Biochemist: A proline on the target, cradled by the binder's aromatic side chains, is the landmark of this site. The target is a DUF306 domain-containing protein from Micrococcales, and the binder is a nanobody, numbered sequentially rather than by an antibody scheme.

The target sequence is: MLETAQAALPLQITRAELGPDPILLLSGPGWAANFSCDWSLEGNGHRIDRNYSDGNILNDAAECTTQDLEFLIDQQIEAITSNAQMIDPIFQISGGIELRVHAETDIDPWVLGLPGITLVGIADKPQ

The starting nanobody is: QWQLVESGGGLVQAGGSLRLSCTASGFTGRSYPMGWYRQTAGNEREWVAFITSDGRARYADSVKGRFTISRDNAKNTVYLQMNSLKPEDTAVYYCATYVIEGPENLTYWGQGTPVTVSS

Predicted complex (target, then binder):
């Protein structure tokens, strides 16, 4: 999994959106991804956290809109720090920004779509 | 190709209950996160409830304790059990999902099911 994702880097971000609850939606030329798990964006004076508890949203992402993601536009995913199975990966984004995944209990916590292949994230403790 | 169909709406007296269903078709091999929204005339759609692929539920403050979202992945169906209904809950209810198809992020919306709560 990791080798396939690394071979697609860099991934230019031309769209960034928040769906409900909030799902992070990223895309660019030849790729798209969503993150329906807990996640965080941090770096270069920015911080947005999606934190999950017993059916309630307890973090700042719930108070954000798509406009709050404009700092990601024209940045690119440059590296991925993870094990070979990409459990809880860290996506290194240009501009000193990190996207961290925290997908301990989710089924299919994130999806990365590339031409001809779809990579589906794995949780450390799937239910 | 990809379709979401809501059902279960109708007219009910305040304090009553309704159960909405959202059935997905055209999806292959995966469970998707699903959300419920509602909309009144002249207003934007308001998020109501959300359920992850593995069944973890979240609710808007206005419906907590009264509404319950659940799913049956074998039937590709998500449910919204609405109890203790109030006239303020009157709206068209929509389901939605987020799908990656190749390099595309897509949002699919149902056509909506109207709910009217009379006093």
């Amino acid at each position: 999994m990791l080798e396939t994702a690394q071979a697609a880097l860099p991934l230019q971000i031309t769209r960034a959106e928040l769906g409900p609850d909030p799902i992070l939606l990223l895309s660019g030329p030849g790729w798209a991804a969503n993150f329906s798990c807990d996640w965080s964006l941090e770096g270069n004076g920015h911080r947005i956290d999606r934190n999950y508890s017993d059916g309630n949203i307890l973090n700042d992402a719930a108070e954000c809109t798509t406009q709050d993601l404009e700092f990601l536009i024209d940045q690119q995913i440059e590296a991925i720090t993870s094990n070979a199975q990409m459990i809880d990966p860290i996506f290194q984004i240009s501009g000193g920004i990190e996207l961290r995944v925290h997908a301990e209990t989710d089924i299919d916590p994130w999806v990365l779509g590339l031409p001809g292949i779809t990579l589906v994230g794995i949780a450390d403790k799937p239910q | 190709q990809w379709q979401l169909v809501e059902s279960g709406g109708g007219l009910v007296q305040a304090g009553g209950s309704l159960r909405l269903s959202c059935t997905a078709s055209g999806f292959t091999g995966r469970s998707y996160p699903m959300g419920w929204y509602r909309q009144t005339a002249g207003n934007e759609r308001e998020w109501v409830a959300f359920i992850t692929s593995d069944g973890r539920a979240r609710y808007a403050d206005s419906v907590k304790g009264r509404f319950t979202i659940s799913r049956d992945n074998a039937k590709n169906t998500v449910y919204l059990q609405m109890n203790s209904l109030k006239p303020e809950d009157t709206a068209v209810y929509y389901c939605a999902t987020y799908v990656i198809e190749g390099p595309e992020n897509l949002t699919y919306w149902g056509q909506g099911t109207p709910v009217t709560v009379s006093s």

How do they meet?

Structural biologist: All the structures and effects we discuss come from a model, so they are plausible predictions without experimental confirmation. That proline is target P20, surrounded by binder Y37, W47, F50 and Y98. CDR3 lies across the target's strands around L25 and A32, while CDR2 faces its acidic D21 and D106. Each round is compared with the working design, the best so far.

Biochemist: What happens with the binder swaps T52Y/R56E?

Structural biologist: In CDR2, T52 grazes target S36 and Y52, while R56 rests on target Y52 and forms a salt bridge with D106. The pair is strongly disfavored by the calculation, and no reliable pose emerges. Glutamate may repel D106, or tyrosine may crowd the site.

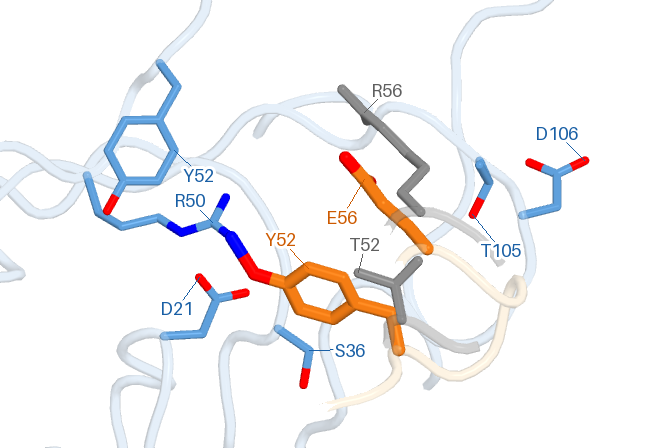
T52Y/R56E, with old side chains in gray, new ones in orange, and target residues including D21, Y52 and D106 in blue. Throughout, dashed lines are the polar contacts of just the one model drawn; only those that persist from model to model count as bonds in the text.

Biochemist: And R58Y, also in CDR2?

Structural biologist: R58 lies against target D21, Y52 and I57, pairing its charge with D21. The swap is predicted to impair binding. The model cannot place this variant confidently, but a neutral ring plausibly suits D21 less well than arginine does.

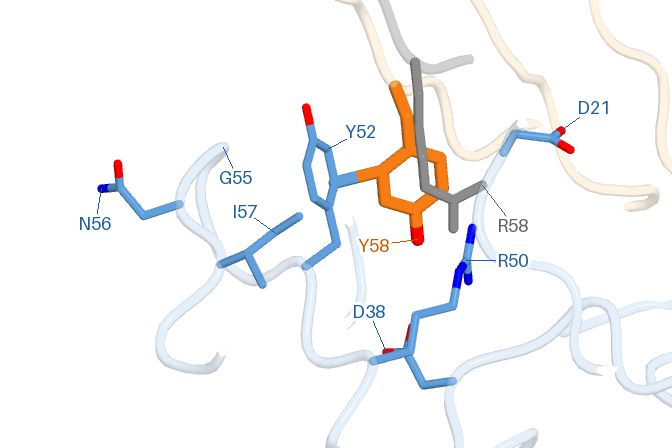
R58Y beside target D21, R50, Y52 and I57.

Biochemist: What about D54G?

Structural biologist: This CDR2 aspartate touches target I107 and sits close to the similarly charged D106. Glycine is predicted to improve binding and enters the working design. It only brushes I107, so the benefit probably comes from relieving repulsion, or from glycine's freer backbone.

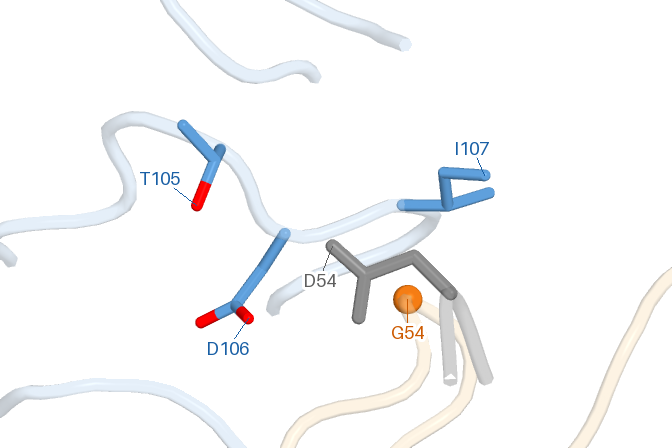
D54G near target T105, D106 and I107.

Biochemist: How does R56N fare?

Structural biologist: R56 pairs with target D106 and leans on Y52, but also lies near the target's positive R50. The calculation is essentially indifferent, so arginine stays. Asparagine hydrogen-bonds to D106, and binder T52 now does too. Those bonds may offset the lost salt bridge, suggesting that a positive charge is optional here.

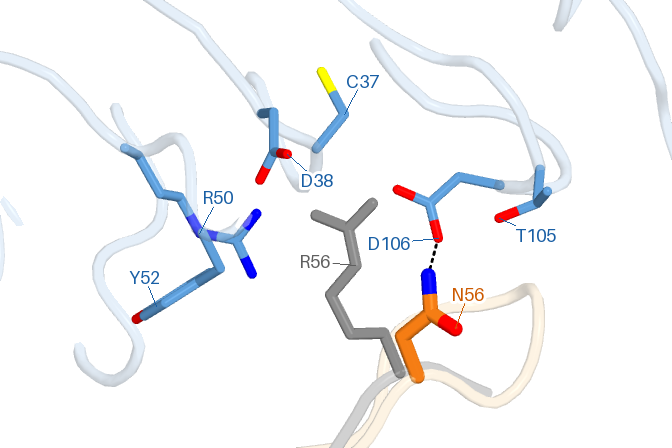
R56N among target D38, R50, Y52 and D106.

Biochemist: Suppose R30K/Y98W/N105S come together.

Structural biologist: R30 in CDR1 touches target V120. In CDR3, Y98 covers target P20, I23 and L25, and N105 also meets L25. The set is predicted to be tolerated, without gain, and is not kept. Lysine has no steady partner, tryptophan retains P20 and I23, and serine skims L25 and A32. New contacts from binder P33 and F50 to target I23 may compensate for the looser hold on L25.

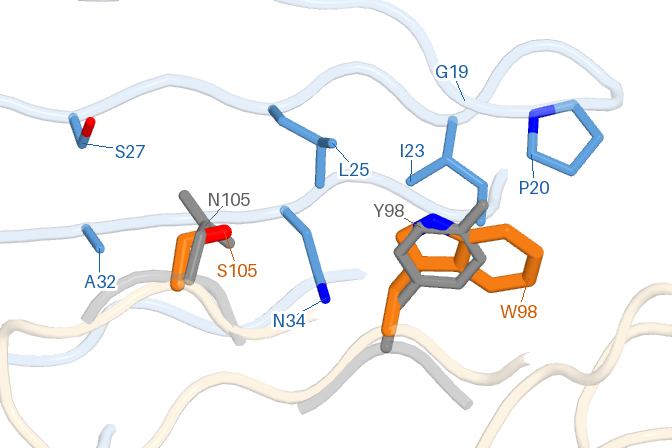
Y98W/N105S with target P20, I23, L25 and A32.

Biochemist: What does N105T do alone?

Structural biologist: Here again, N105 starts against target L25. Threonine is disfavored by the calculation, so asparagine remains. The new side chain only grazes L25 and A32, but so does serine in the tolerated set, so that loss is an incomplete explanation. Perhaps threonine's branch fits poorly, or serine's companion swaps mask a cost.

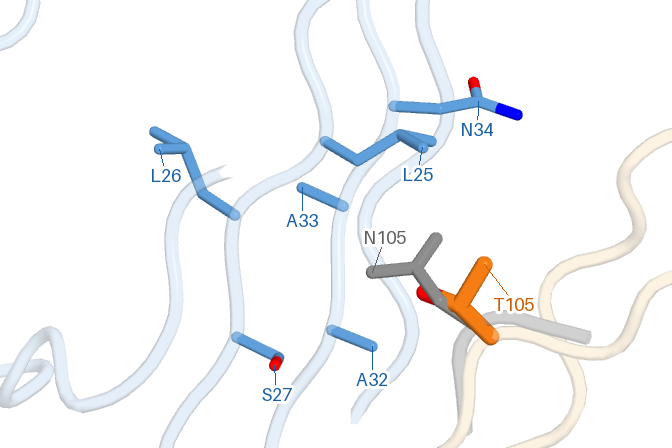
N105T near target L25, L26, A32 and A33.

Biochemist: And R30H in CDR1?

Structural biologist: The arginine rests on target V120. Predicted binding is about unchanged, and the working design keeps R30. Histidine reaches target V111 as well as V120, and the backbone of binder S31 gains a hydrogen bond to target D108. Extra contact here apparently adds little.

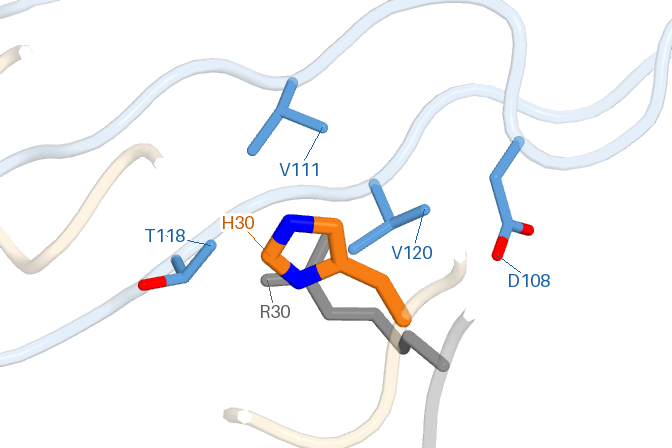
R30H with target D108, V111, T118 and V120.

Biochemist: What comes of G54R/R58F/G102Y?

Structural biologist: G54 brushes target I107, R58 lies on D21, and G102 in CDR3 lightly meets target G113 and L114. This round is predicted to be severely damaging, leaving no dependable pose. Large side chains may not fit where the glycines sit, and an aromatic again replaces arginine beside D21, but the causes cannot be separated.

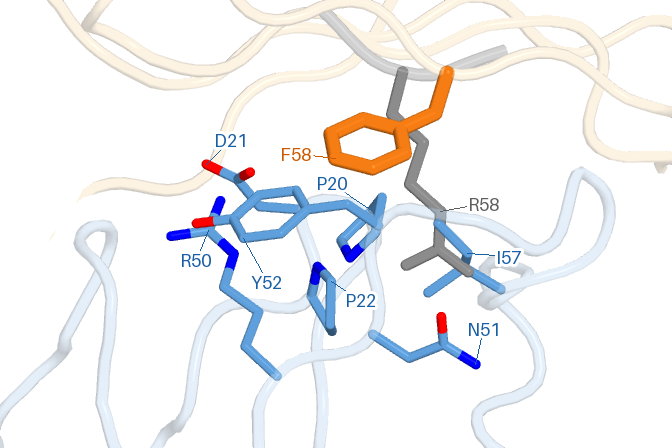
R58F near target D21, R50, Y52 and I57.

Biochemist: How about P33N/I100V?

Structural biologist: P33 in CDR1 currently touches target S36, and I100 in CDR3 sits on the strand surface formed by target A32, A33, N34 and V111. The calculation favors the pair, and both swaps carry forward. Valine keeps the same partners, asparagine lightly contacts I23, N34 and S36, and binder F50 settles against target I23. A smaller hydrophobe or release of proline's constraint might ease the fit, though neither swap is isolated.

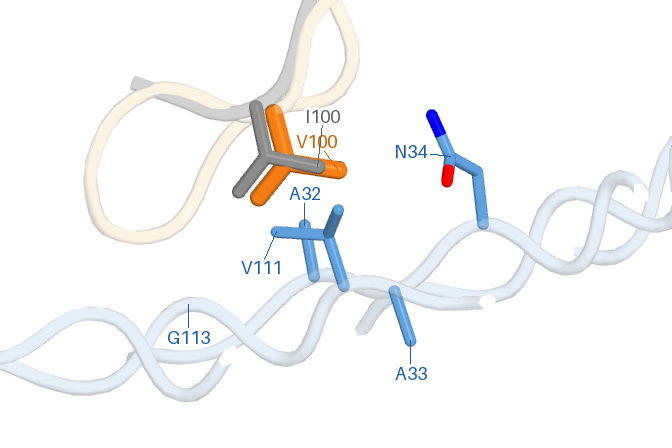
I100V against target A32, A33, N34 and V111.

Biochemist: From there, what does S53I/R56L/V100T give?

Structural biologist: S53 in CDR2 skims target I107 and D108. R56 now forms salt bridges with target D38 and D106, and V100 occupies the patch around A32 and V111. Together the swaps are predicted to impair binding greatly. Isoleucine makes fuller contact with I107 and D108, but leucine forfeits the salt bridges. Threonine hydrogen-bonds to N34 while losing A33, and binder Y98 leaves target L25. The likely costs are stranded acids and added polarity on a largely nonpolar patch.

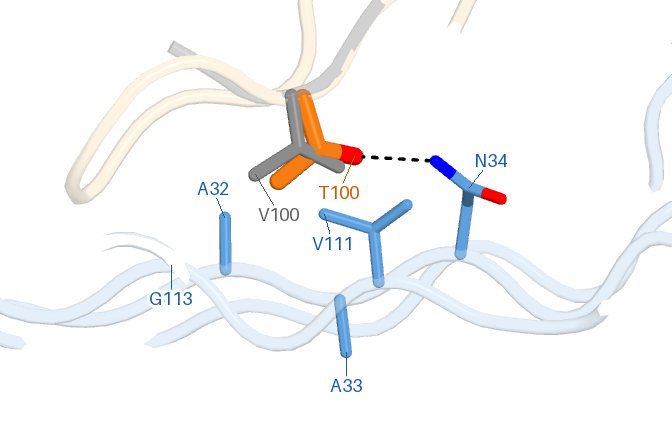
V100T against target A32, A33, N34 and V111.

Biochemist: And F50Y/R56L/V100S?

Structural biologist: F50 in CDR2 covers target P20, D21 and I23, with R56 at the acids and V100 on its strand patch. The calculation heavily disfavors this combination and finds no convincing pose. Leucine cannot hydrogen-bond to the acids and serine offers little nonpolar surface, so tyrosine's added hydroxyl need not be responsible.

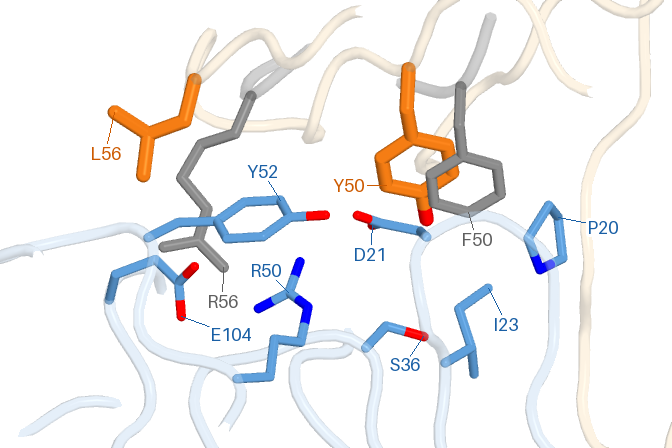
F50Y/R56L near target P20, D21, I23, R50 and Y52.

Biochemist: What is predicted for R30H/V100P?

Structural biologist: R30 now just grazes target D108, T118 and V120, while V100 contacts A32, A33, N34 and V111. The pair is predicted to be very damaging. Histidine rests on V120, proline loses A33, binder R58 leaves target Y52, and binder P103 leaves target W31, although new hydrogen bonds appear elsewhere. Since R30H alone is tolerated in an earlier design, proline is the likelier cause, perhaps by reshaping CDR3.

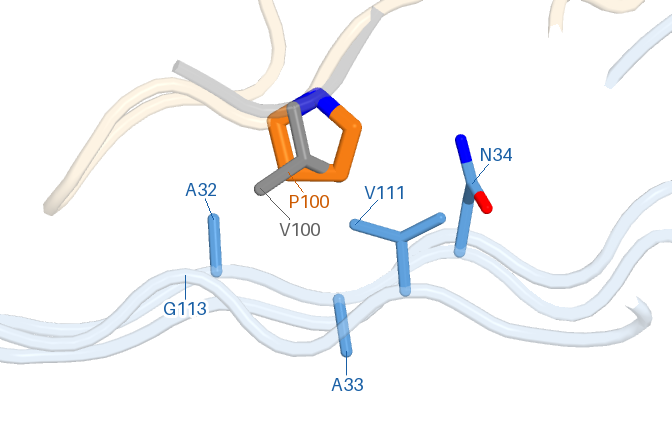
V100P against target A32, A33, N34 and V111.

Biochemist: Where does R56Y/G102M/N105T lead?

Structural biologist: R56 pairs with target D38 and D106, and G102 skims the surface around target G113. N105 touches L25 and hydrogen-bonds to the target backbone at L26 and A33. These swaps are predicted to impair binding sharply, with no trustworthy pose to inspect. N105T is already disfavored alone, and lost salt bridges or methionine's bulk may add to that.

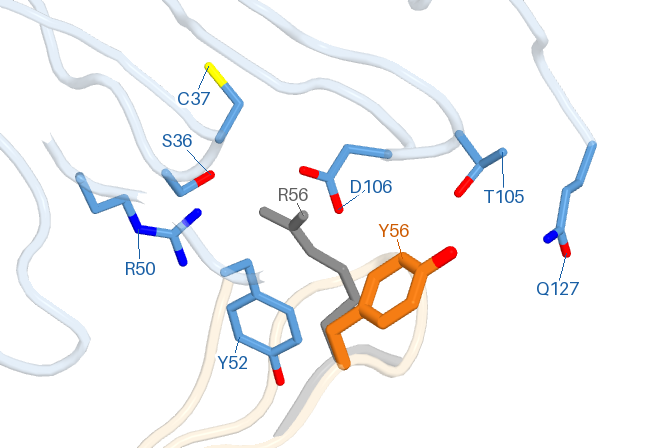
R56Y laid onto the earlier design's pose, near target S36, R50, Y52 and D106.

Biochemist: What about F50Y/V100Y?

Structural biologist: F50 sits over target P20, D21 and I23, and V100 over the patch around A32 and V111. This pair is strongly disfavored by the calculation, so the working design stands. Its placement is uncertain, but tyrosine may be too large for a spot that accommodates valine or isoleucine. F50Y could also contribute.

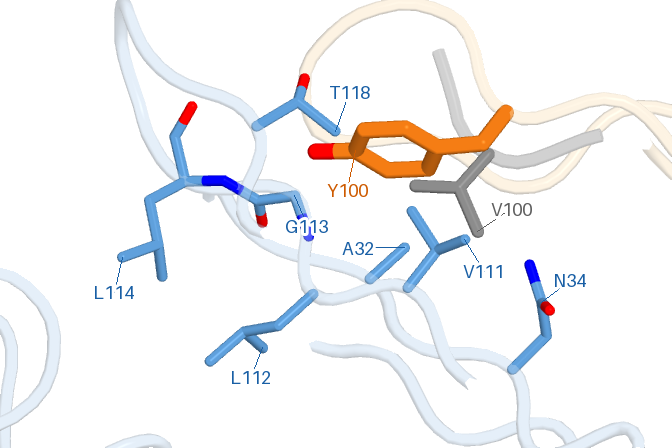
V100Y near target A32, N34, V111 and L114.

Biochemist: And T52R/S53P/P103V?

Structural biologist: T52 only brushes target D21, S36 and D106, and S53 does likewise with I107 and D108. P103 in CDR3 lies on target G30 and W31. The set is predicted to be advantageous and joins the working design. Binder R52 forms salt bridges with target D21, D38 and D106, lies along S36 and C37, and hydrogen-bonds to the C37 backbone, despite the target's nearby R50. P53 makes only light contact, while V103 keeps G30 and W31 and adds target L114 and P115. Binder F50 loses I23. Charge pairing and broader nonpolar contact are both plausible reasons, and the credit belongs to the set.

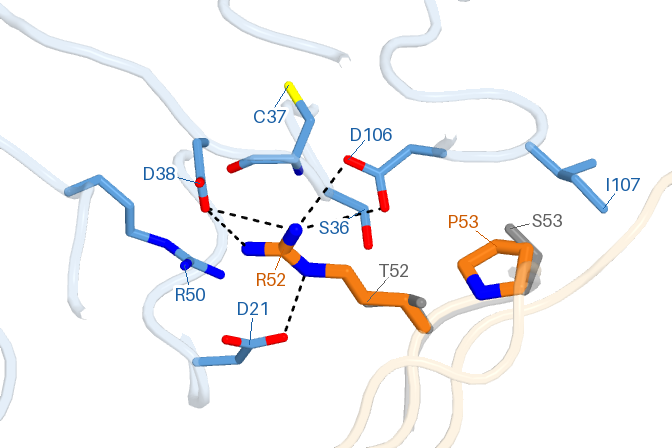
T52R/S53P among target D21, S36, C37, D38, D106 and I107.

Biochemist: What does V99E/E104D do in CDR3?

Structural biologist: V99 scarcely reaches target N34, and E104 scarcely reaches A32. The swaps are predicted to be neutral and are not adopted. Both new side chains keep those faint contacts, probably too peripheral to matter much.

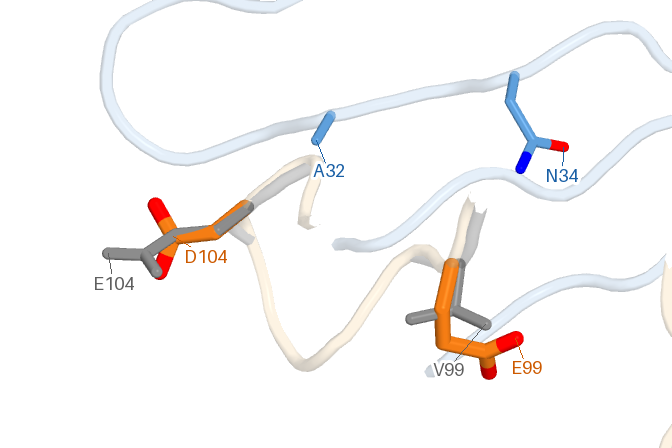
V99E/E104D beside target A32 and N34.

Biochemist: Which design comes out best overall?

Structural biologist: The one carrying P33N/T52R/S53P/D54G/I100V/P103V. The calculation favors it by a wide margin over the start, and its interface is confidently modelled.

Its sequence is: QWQLVESGGGLVQAGGSLRLSCTASGFTGRSYNMGWYRQTAGNEREWVAFIRPGGRARYADSVKGRFTISRDNAKNTVYLQMNSLKPEDTAVYYCATYVVEGVENLTYWGQGTPVTVSS

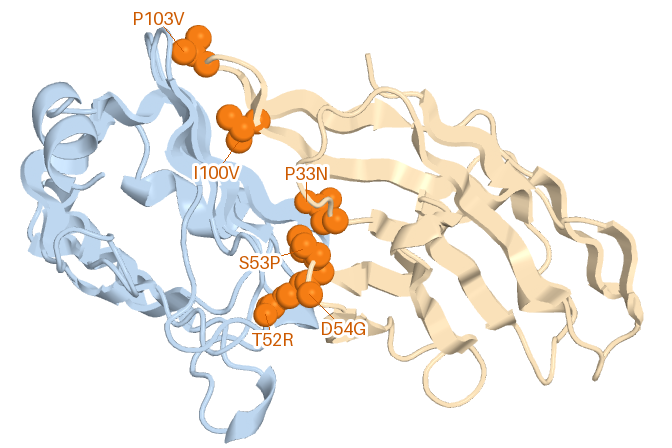
The whole final complex, with the target in pale blue, the binder in pale orange, and side chains that differ from the start as orange spheres.

Biochemist: So what does this target want from a binder?

Structural biologist: The predictions favor a CDR2 that complements the target's acidic D21, D38 and D106. That means arginine at binder positions 52 and 58, a hydrogen-bond donor such as arginine or asparagine at 56, and glycine rather than aspartate at 54. Binder Y37, W47, F50 and Y98 supply the aromatic cradle for target P20, though the first two are never varied.

In CDR3, the favored design places a compact hydrophobe, valine, at 100 over target A32 and V111, another at 103 between target W31 and L114, and asparagine at 105 to bond with the target backbone. Binder positions 30, 99 and 104 seem permissive.

The predictions argue against tyrosine at 58 and threonine at 105. With less certainty, because those swaps come in groups, they also discourage acidic or hydrophobic residues at 56, tyrosine at 50, bulk at 102, and polar residues, aromatics or proline at 100.